# Editing a minibinder against a precorrin-2 dehydrogenase family protein

A leucine on a loop of the target sits among tyrosine, methionine, leucine and phenylalanine side chains from the starting binder, with acidic target residues nearby. The target is a precorrin-2 dehydrogenase/sirohydrochlorin ferrochelatase family protein from Micrococcales, and the binder is a 92-residue minibinder.

Target sequence: MRTTLMGLDLDGRDVLVAGGGPVAARRAARLVADGAVVTVVSPLACEDLLDLVDTAAVRWVEREVEEADVEDCWLVVAATGDRSADERLCGWAADRRVWSVCAGSASTGTARTPAVVDH

Starting binder: GETRILRVYRDPEDPEIIVVEADDLLMVIAIDRPRLRAKVRIYVSDGQTYIMRVELPEDATVEDLLREVFRQLRSFLGEDLAERMLRAVLRQ

The predicted pose of the binder on its target:
Amino acid sequence: MRTTLMGLDLDGRDVLVAGGGPVAARRAARLVADGAVVTVVSPLACEDLLDLVDTAAVRWVEREVEEADVEDCWLVVAATGDRSADERLCGWAADRRVWSVCAGSASTGTARTPAVVDH
Amino acid sequence: GETRILRVYRDPEDPEIIVVEADDLLMVIAIDRPRLRAKVRIYVSDGQTYIMRVELPEDATVEDLLREVFRQLRSFLGEDLAERMLRAVLRQ
């Protein structure tokens, strides 16, 4: 598989993170540090994610991610912990020409983060 | 693994609180009956705590609310455990 390495300017751009566990929280925190406007969609939230919500660093939508959620963002990060749900989300993003990263699977989605190793 | 449900009961001091004790997690479901709202707090044996909130329209039932809680928990618990917990909770 061939990939082109580039840096994304996400400052001020809408990014969707699906998931509420520690992986989702870490990904969301990194995107916030990069200047993205981050919405996290998840029915549950771990304490690290709640910290980001409490400081208004992210917006939390307290439900499962839906197909329409991908329509207005530049990037989707799938980190629900459910392989089939993450695959569906990445499929919805691909249908709309929205880039997608799957935190749990390097072979899923249309973008990869650098130096990701998954056994 | 296969998580076992150990006990499910209503809090003796507040019957609107349902406690689910399992091998590797403790779940506390607090029901606000007039608002048809549930707050769920889950303590996992790895030290993580998770919060979930569900609210349904006024014309729903508490049974509807609990079914929606466990529907949303299917990804977190897995289908089988979520169904088993729901059945146990509905018996309370």

All structures and outcomes here are computed rather than measured, with each variant judged by how a structure prediction model scores its interface.

That leucine is the target's Leu44. A binder strand spanning Gln48 to Arg53 runs beside its loop, while a binder helix contributes Arg71, Gln72, Leu73, Ser75 and Phe76. Each trial edits the best design so far, called the reference, and is compared with it.

## Trial 1: Tyr50→Ile/Met52→Leu

Tyr50→Ile/Met52→Leu ranks far worse than the starting design. On the reference's strand, Tyr50 lies against the target's Gly21, Leu44, Ala45 and Cys46, and Met52 meets its Pro43 and Leu44. The variant cannot be placed confidently on the target. Both replacements are hydrophobic, so the loss may reflect shape: branched chains reproduce neither a broad ring nor methionine's flexible reach.

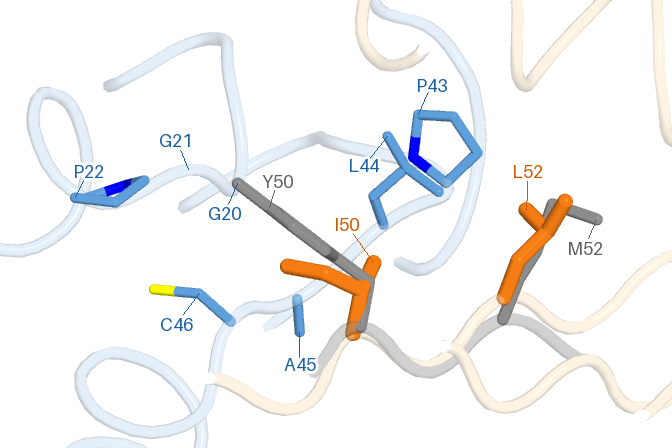
Tyr50→Ile/Met52→Leu, with old side chains in gray, new ones in orange and target residues, including Pro43, Leu44 and Cys46, in blue. Each close-up shows one of several predicted models, with close polar atoms joined by dashes; the text goes by what most predictions agree on, which may be fewer bonds.

## Trial 2: Gln48→Arg/Leu73→Tyr

With Gln48→Arg/Leu73→Tyr, the modelled interaction gets much weaker. The binder's Gln48 originally touches target Pro22, and its Leu73 rests on target Leu44. No reliable arrangement emerges for the variant. A larger, more polar tyrosine may fit poorly beside Leu44, though the arginine could also be responsible.

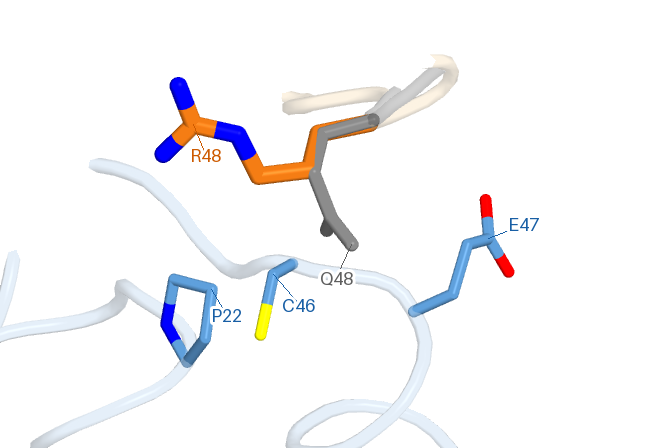
Gln48→Arg beside the target's Pro22, Cys46 and Glu47.

## Trial 3: Glu2→Arg/Gln72→Leu

Glu2→Arg/Gln72→Leu is expected to enhance affinity greatly, and both edits enter the reference. On the helix, Leu72 keeps glutamine's contact with target Pro43 and also reaches target Glu64. Leucine suits the nonpolar proline ring and the carbon stem of glutamate. Binder position 2, in a loop, makes no consistent target contact before or after, so Leu72 is the likelier contributor, although it is not tested alone.

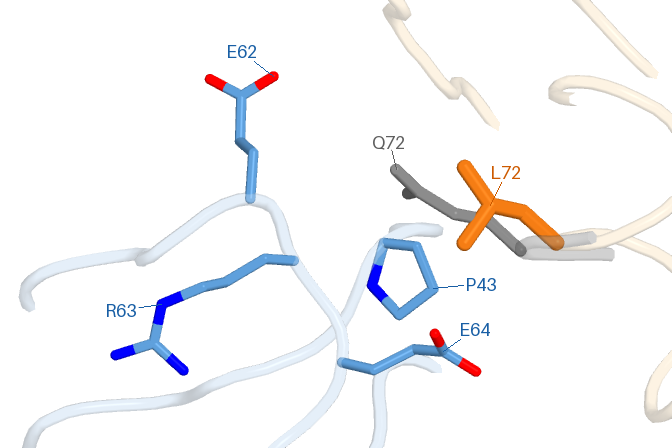
Gln72→Leu with the target's Pro43, Glu62, Arg63 and Glu64.

## Trial 4: Gln48→Asn/Ile51→Ser

The Gln48→Asn/Ile51→Ser variant is predicted to bind more weakly. The shorter Asn48 only grazes target Pro22. Ser51 preserves the backbone hydrogen bond to target Ala45 but loses isoleucine's contact with target Leu50. The strand thus stays attached through its backbone while giving up side-chain packing, a plausible source of the decline.

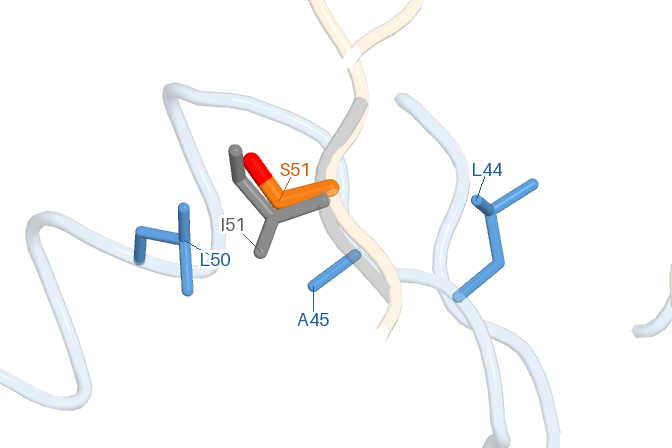
Ile51→Ser near the target's Leu44, Ala45 and Leu50.

## Trial 5: Thr49→Glu/Ile51→Tyr

Thr49→Glu/Ile51→Tyr ranks about level with the reference and is not kept. Glu49 retains threonine's backbone hydrogen bond to target Glu47 but brings a negative charge close to that acid. Tyr51 still bonds to target Ala45, while its side chain meets target Trp60 in place of Leu50. Aromatic packing might offset charge repulsion, or both changes might matter little.

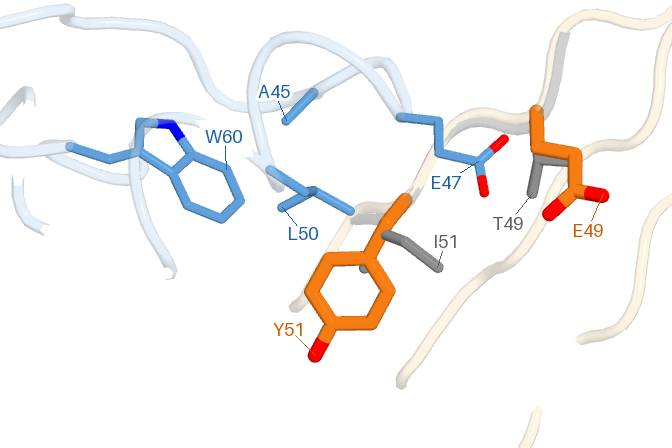
Thr49→Glu/Ile51→Tyr with the target's Ala45, Glu47, Leu50 and Trp60.

## Trial 6: Arg53→Ile/Phe76→Asp

By the score, Arg53→Ile/Phe76→Asp is far inferior. In the reference, Arg53 forms a salt bridge with target Glu62, and Phe76 leans on target Leu44. The variant's placement is uncertain, but chemistry suggests a problem with each edit: isoleucine cannot pair with an acid, and charged aspartate is a poor neighbour for leucine.

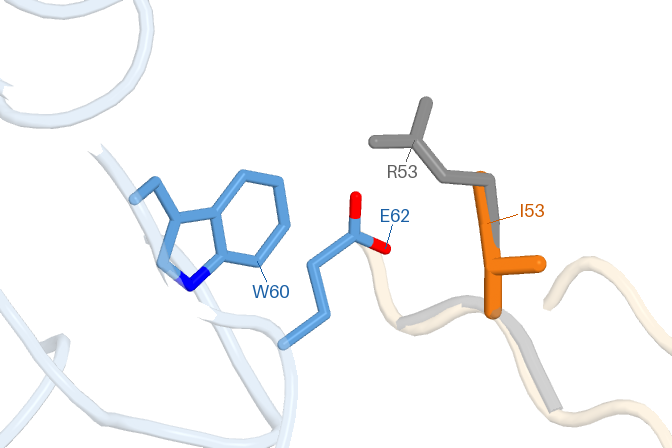
Arg53→Ile, overlaid on the reference's pose, near the target's Trp60 and Glu62.

## Trial 7: Asp14→Phe/Ile51→Ala

Asp14→Phe/Ile51→Ala is expected to reduce affinity sharply. Like serine, Ala51 holds the backbone bond to target Ala45 without reaching target Leu50, which again suggests that this position needs bulk. Binder position 14, in a loop, has no lasting target contact in either form. The contacts do not explain why this loss exceeds that of trial 4.

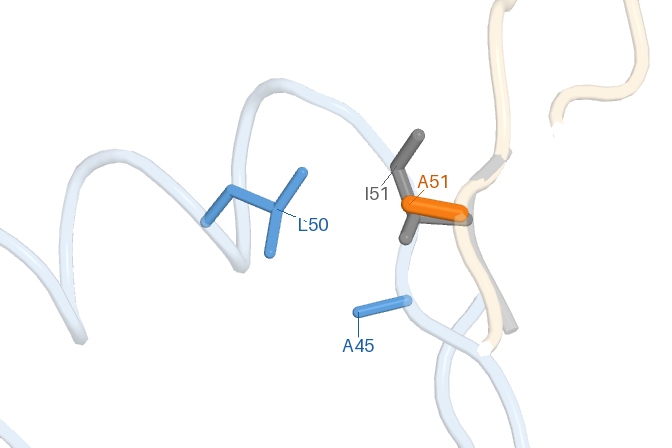
Ile51→Ala beside the target's Ala45 and Leu50.

## Trial 8: Tyr50→Ala/Phe76→Tyr

Tyr50→Ala/Phe76→Tyr ranks worse. Where Tyr50 spans the target's Leu44, Ala45 and Cys46, Ala50 reaches only Leu44. Tyr76 maintains phenylalanine's contact with that leucine.

Other contacts shift too. The binder loses Gln48's packing with target Pro22, Thr49's packing with target Glu47 and Ser75's hydrogen bond to target Asp82. Its Ile51 gains contact with target Trp60, and its Glu68 approaches the like-charged target Glu64. These changes suggest that the edits disturb how the whole binder sits.

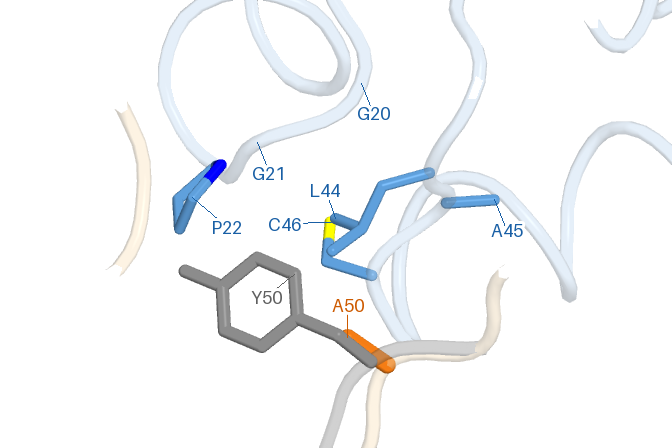
Tyr50→Ala with target residues including Gly21, Leu44, Ala45 and Cys46.

## Trial 9: Thr49→Arg/Val89→Ala

With Thr49→Arg/Val89→Ala, the design is predicted to bind more tightly and becomes the reference. Arg49 keeps the backbone hydrogen bond to target Glu47, though threonine's packing there is absent in this model. Binder position 89, on another helix, has no regular target contact with either side chain. A positive charge may suit the acidic surroundings, but no salt bridge appears, and glutamate was tolerated here in trial 5. The cause remains unclear.

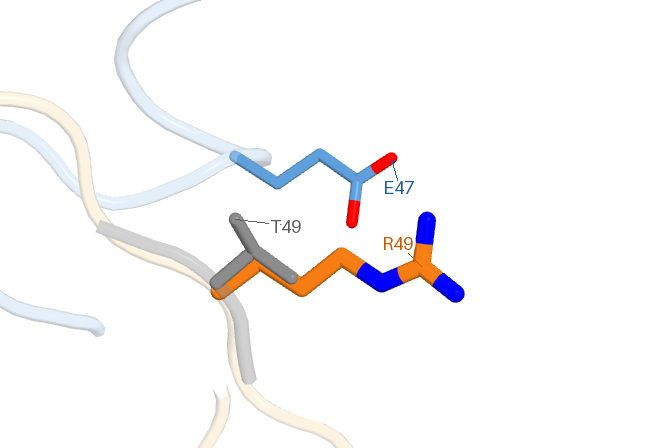
Thr49→Arg next to the target's Glu47.

## Trial 10: Leu72→Phe/Phe76→Leu

The modelled interaction weakens greatly with Leu72→Phe/Phe76→Leu. The reference sets Leu72 against the target's Pro43 and Glu64, and Phe76 against its Leu44, whereas the variant has no dependable pose. Because the swap leaves the helix's composition unchanged, the location of each shape appears to matter beyond overall hydrophobicity.

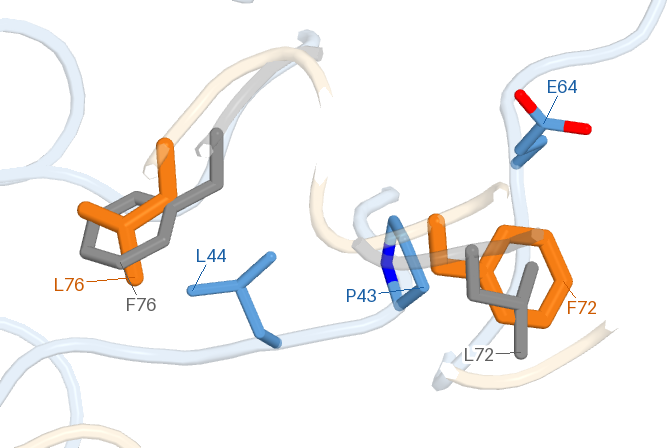
Leu72→Phe/Phe76→Leu with the target's Pro43, Leu44 and Glu64.

## Trial 11: Arg49→Met/Arg53→Gln

Arg49→Met/Arg53→Gln ranks much worse. Met49 retains the backbone bond to target Glu47 and adds packing against it. Neutral Gln53, however, only brushes target Glu62, where arginine made a salt bridge. Losing that pair is the likeliest explanation, though both edits remove positive charge facing an acidic surface.

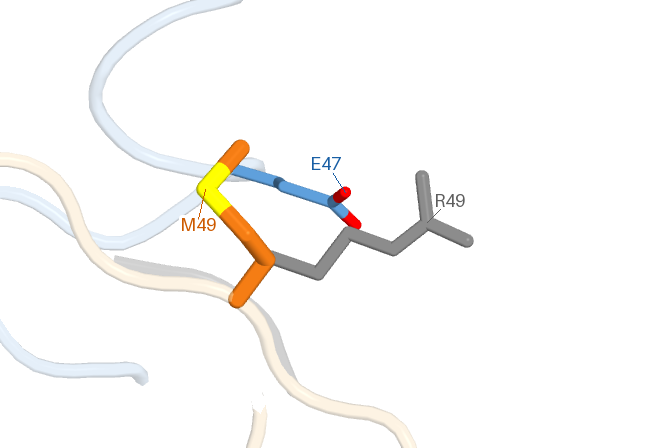
Arg49→Met beside the target's Glu47.

## Trial 12: Gln48→Lys/Ser75→Tyr

Gln48→Lys/Ser75→Tyr is inferior by the score. Lys48 touches target Pro22, as glutamine does. On the helix, Tyr75 stays in contact with target Asp82 but lacks serine's hydrogen bond to it. Both side chains carry a hydroxyl, but tyrosine holds it much farther from the backbone, perhaps too far out for this partner.

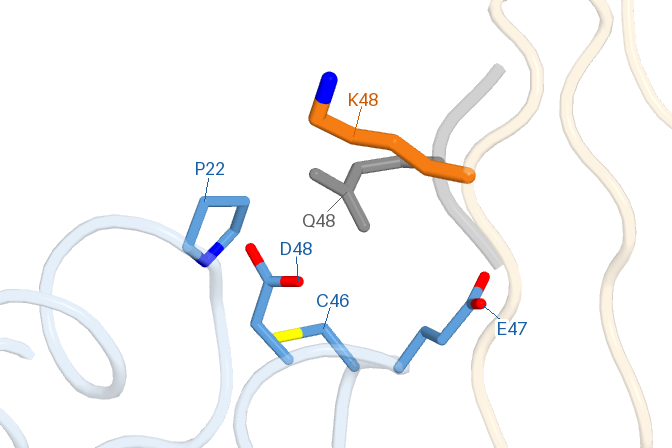
Gln48→Lys near the target's Pro22, Cys46, Glu47 and Asp48.

## Trial 13: Lys39→Ile/Ile51→Leu

After Lys39→Ile/Ile51→Leu, the modelled interaction gets stronger, and both edits are carried forward. Leu51 has the same target partners as isoleucine, bonding to the Ala45 backbone and resting against Leu50. Binder position 39, on another strand, makes no persistent target contact either way. Leucine may fit more snugly, or Ile39 may stabilize its strand, but the contacts do not account for the gain.

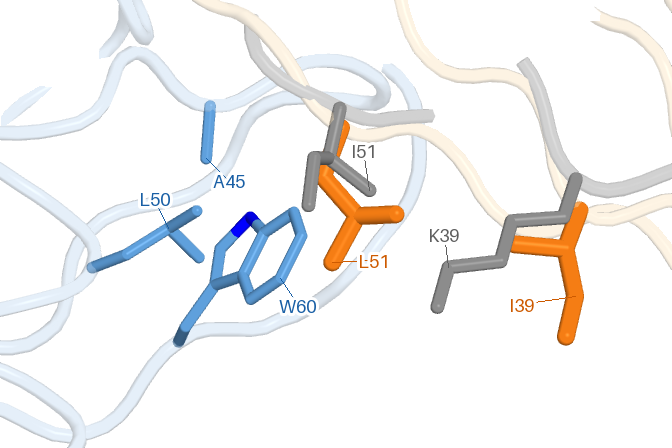
Lys39→Ile/Ile51→Leu with the target's Ala45, Leu50 and Trp60.

## Trial 14: Gln48→Asn/Ala89→Val

Gln48→Asn/Ala89→Val leaves predicted affinity essentially unchanged, so the reference stands. By now Gln48 only skims the target's Pro22 and Cys46, and Asn48 skims Pro22 alone. Binder position 89 still has no stable target contact. This result hints that Ser51 drove the loss in trial 4 and Arg49 the gain in trial 9, although the surrounding sequences differ.

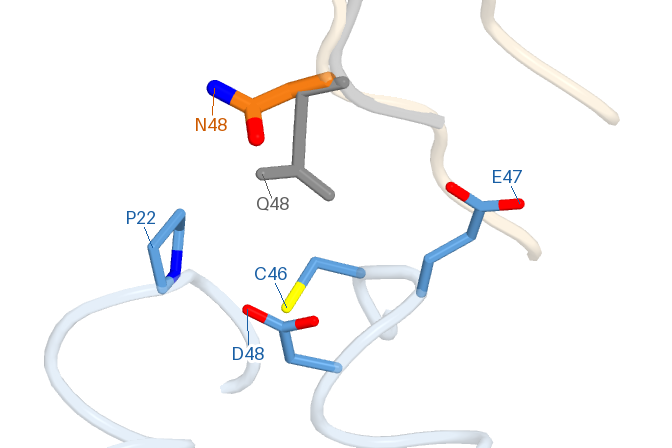
Gln48→Asn beside the target's Pro22, Cys46, Glu47 and Asp48.

## Trial 15: Leu72→Tyr/Phe76→Val

Leu72→Tyr/Phe76→Val is predicted to bind far more weakly. Its pose is too uncertain to show what replaces Leu72's contacts with target Pro43 and Glu64, or Phe76's with target Leu44. As in trial 10, position 72 gains a ring while position 76 loses one. Crowding at the first, a gap at the second, or both could be responsible.

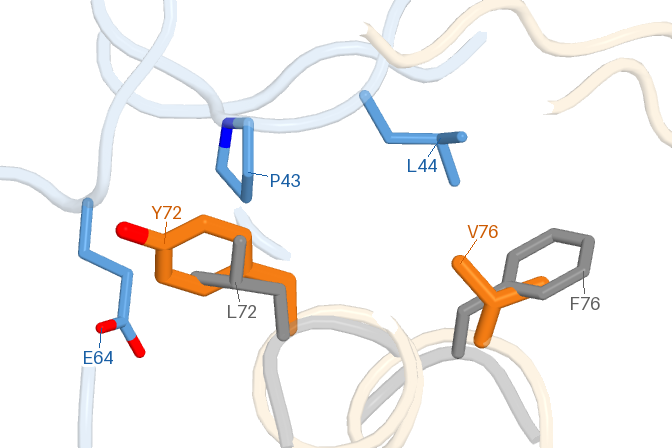
Leu72→Tyr/Phe76→Val, overlaid on the reference's pose, with the target's Pro43, Leu44 and Glu64.

## Trial 16: Leu51→Phe/Leu73→Ala

A large reduction in affinity is expected from Leu51→Phe/Leu73→Ala. Phe51 keeps the contacts with target Ala45 and Leu50 and adds Trp60, while binder Tyr50 gains target Pro22. However, Ala73 no longer reaches target Leu44, and binder Phe76 loses it too. The added contacts apparently cannot make up for looser packing around Leu44.

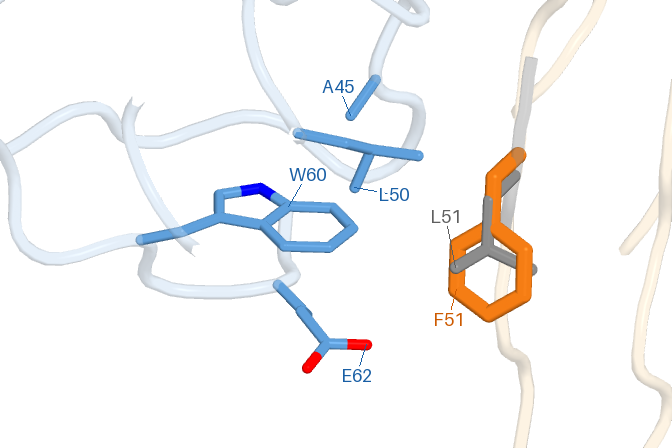
Leu51→Phe with the target's Ala45, Leu50, Trp60 and Glu62.

## Trial 17: Leu51→Phe/Leu73→Phe

Leu51→Phe/Leu73→Phe also ranks far worse. Phe73 does preserve contact with target Leu44, while Phe51 keeps its backbone bond but trades target Leu50 for Trp60. Binder Tyr50 loses target Ala45, and binder Glu68 nears the negative target Glu64. Extra bulk may shift the binder. Since Phe51 appears in both this trial and trial 16, neither loss can be assigned to position 73 alone.

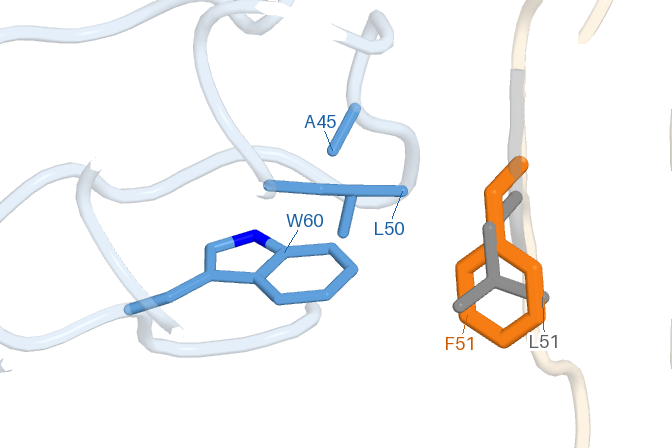
Leu51→Phe near the target's Ala45, Leu50 and Trp60.

## Trial 18: Tyr50→Arg/Arg71→Phe

Tyr50→Arg/Arg71→Phe is greatly inferior by the score. The edits remove both the ring lying across the target's Leu44, Ala45 and Cys46 and the salt bridge from Arg71 to target Glu64. The model finds no convincing placement for the variant, plausibly because it offers charge to a nonpolar patch and a nonpolar ring to an acid.

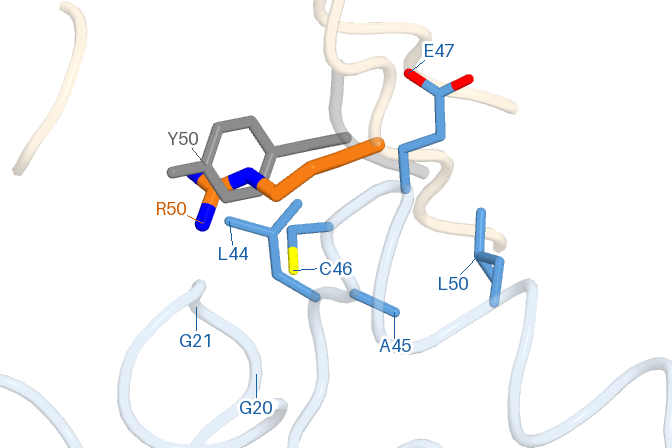
Tyr50→Arg, overlaid on the reference's pose, with target residues including Leu44, Ala45 and Cys46.

## The final design

The best design comes from trial 13 and carries Glu2→Arg/Lys39→Ile/Thr49→Arg/Ile51→Leu/Gln72→Leu/Val89→Ala. It ranks far better than the start, and its interface is predicted with confidence.

Final binder: GRTRILRVYRDPEDPEIIVVEADDLLMVIAIDRPRLRAIVRIYVSDGQRYLMRVELPEDATVEDLLREVFRLLRSFLGEDLAERMLRAALRQ

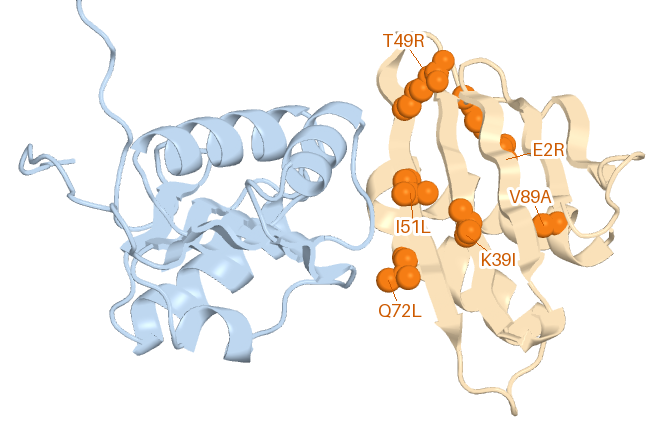
The final complex, with the target in pale blue, the binder in pale orange and side chains that differ from the start as orange spheres.

## What this target wants from a binder

The predictions favor a fitted hydrophobic cluster around target Leu44, supplied by the binder's Tyr50, Met52, Leu73 and Phe76, with Leu72 against target Pro43 and Glu64. Along the strand, binder positions 49 and 51 make backbone hydrogen bonds to target Glu47 and Ala45. The best-ranked design has arginine at 49, which also lies against Glu47 in the final model, and a leucine at 51 that reaches target Leu50. Around this core, the predictions favor positive side chains, with the binder's Arg53 and Arg71 pairing with target Glu62 and Glu64.

Because the edits come in pairs, advice on single positions is an inference. The predictions argue against small side chains at binder position 51, removing the rings at 50 or 76, neutralizing 53 or 71, placing rings at 72 or 75, and making Leu73 much smaller or larger.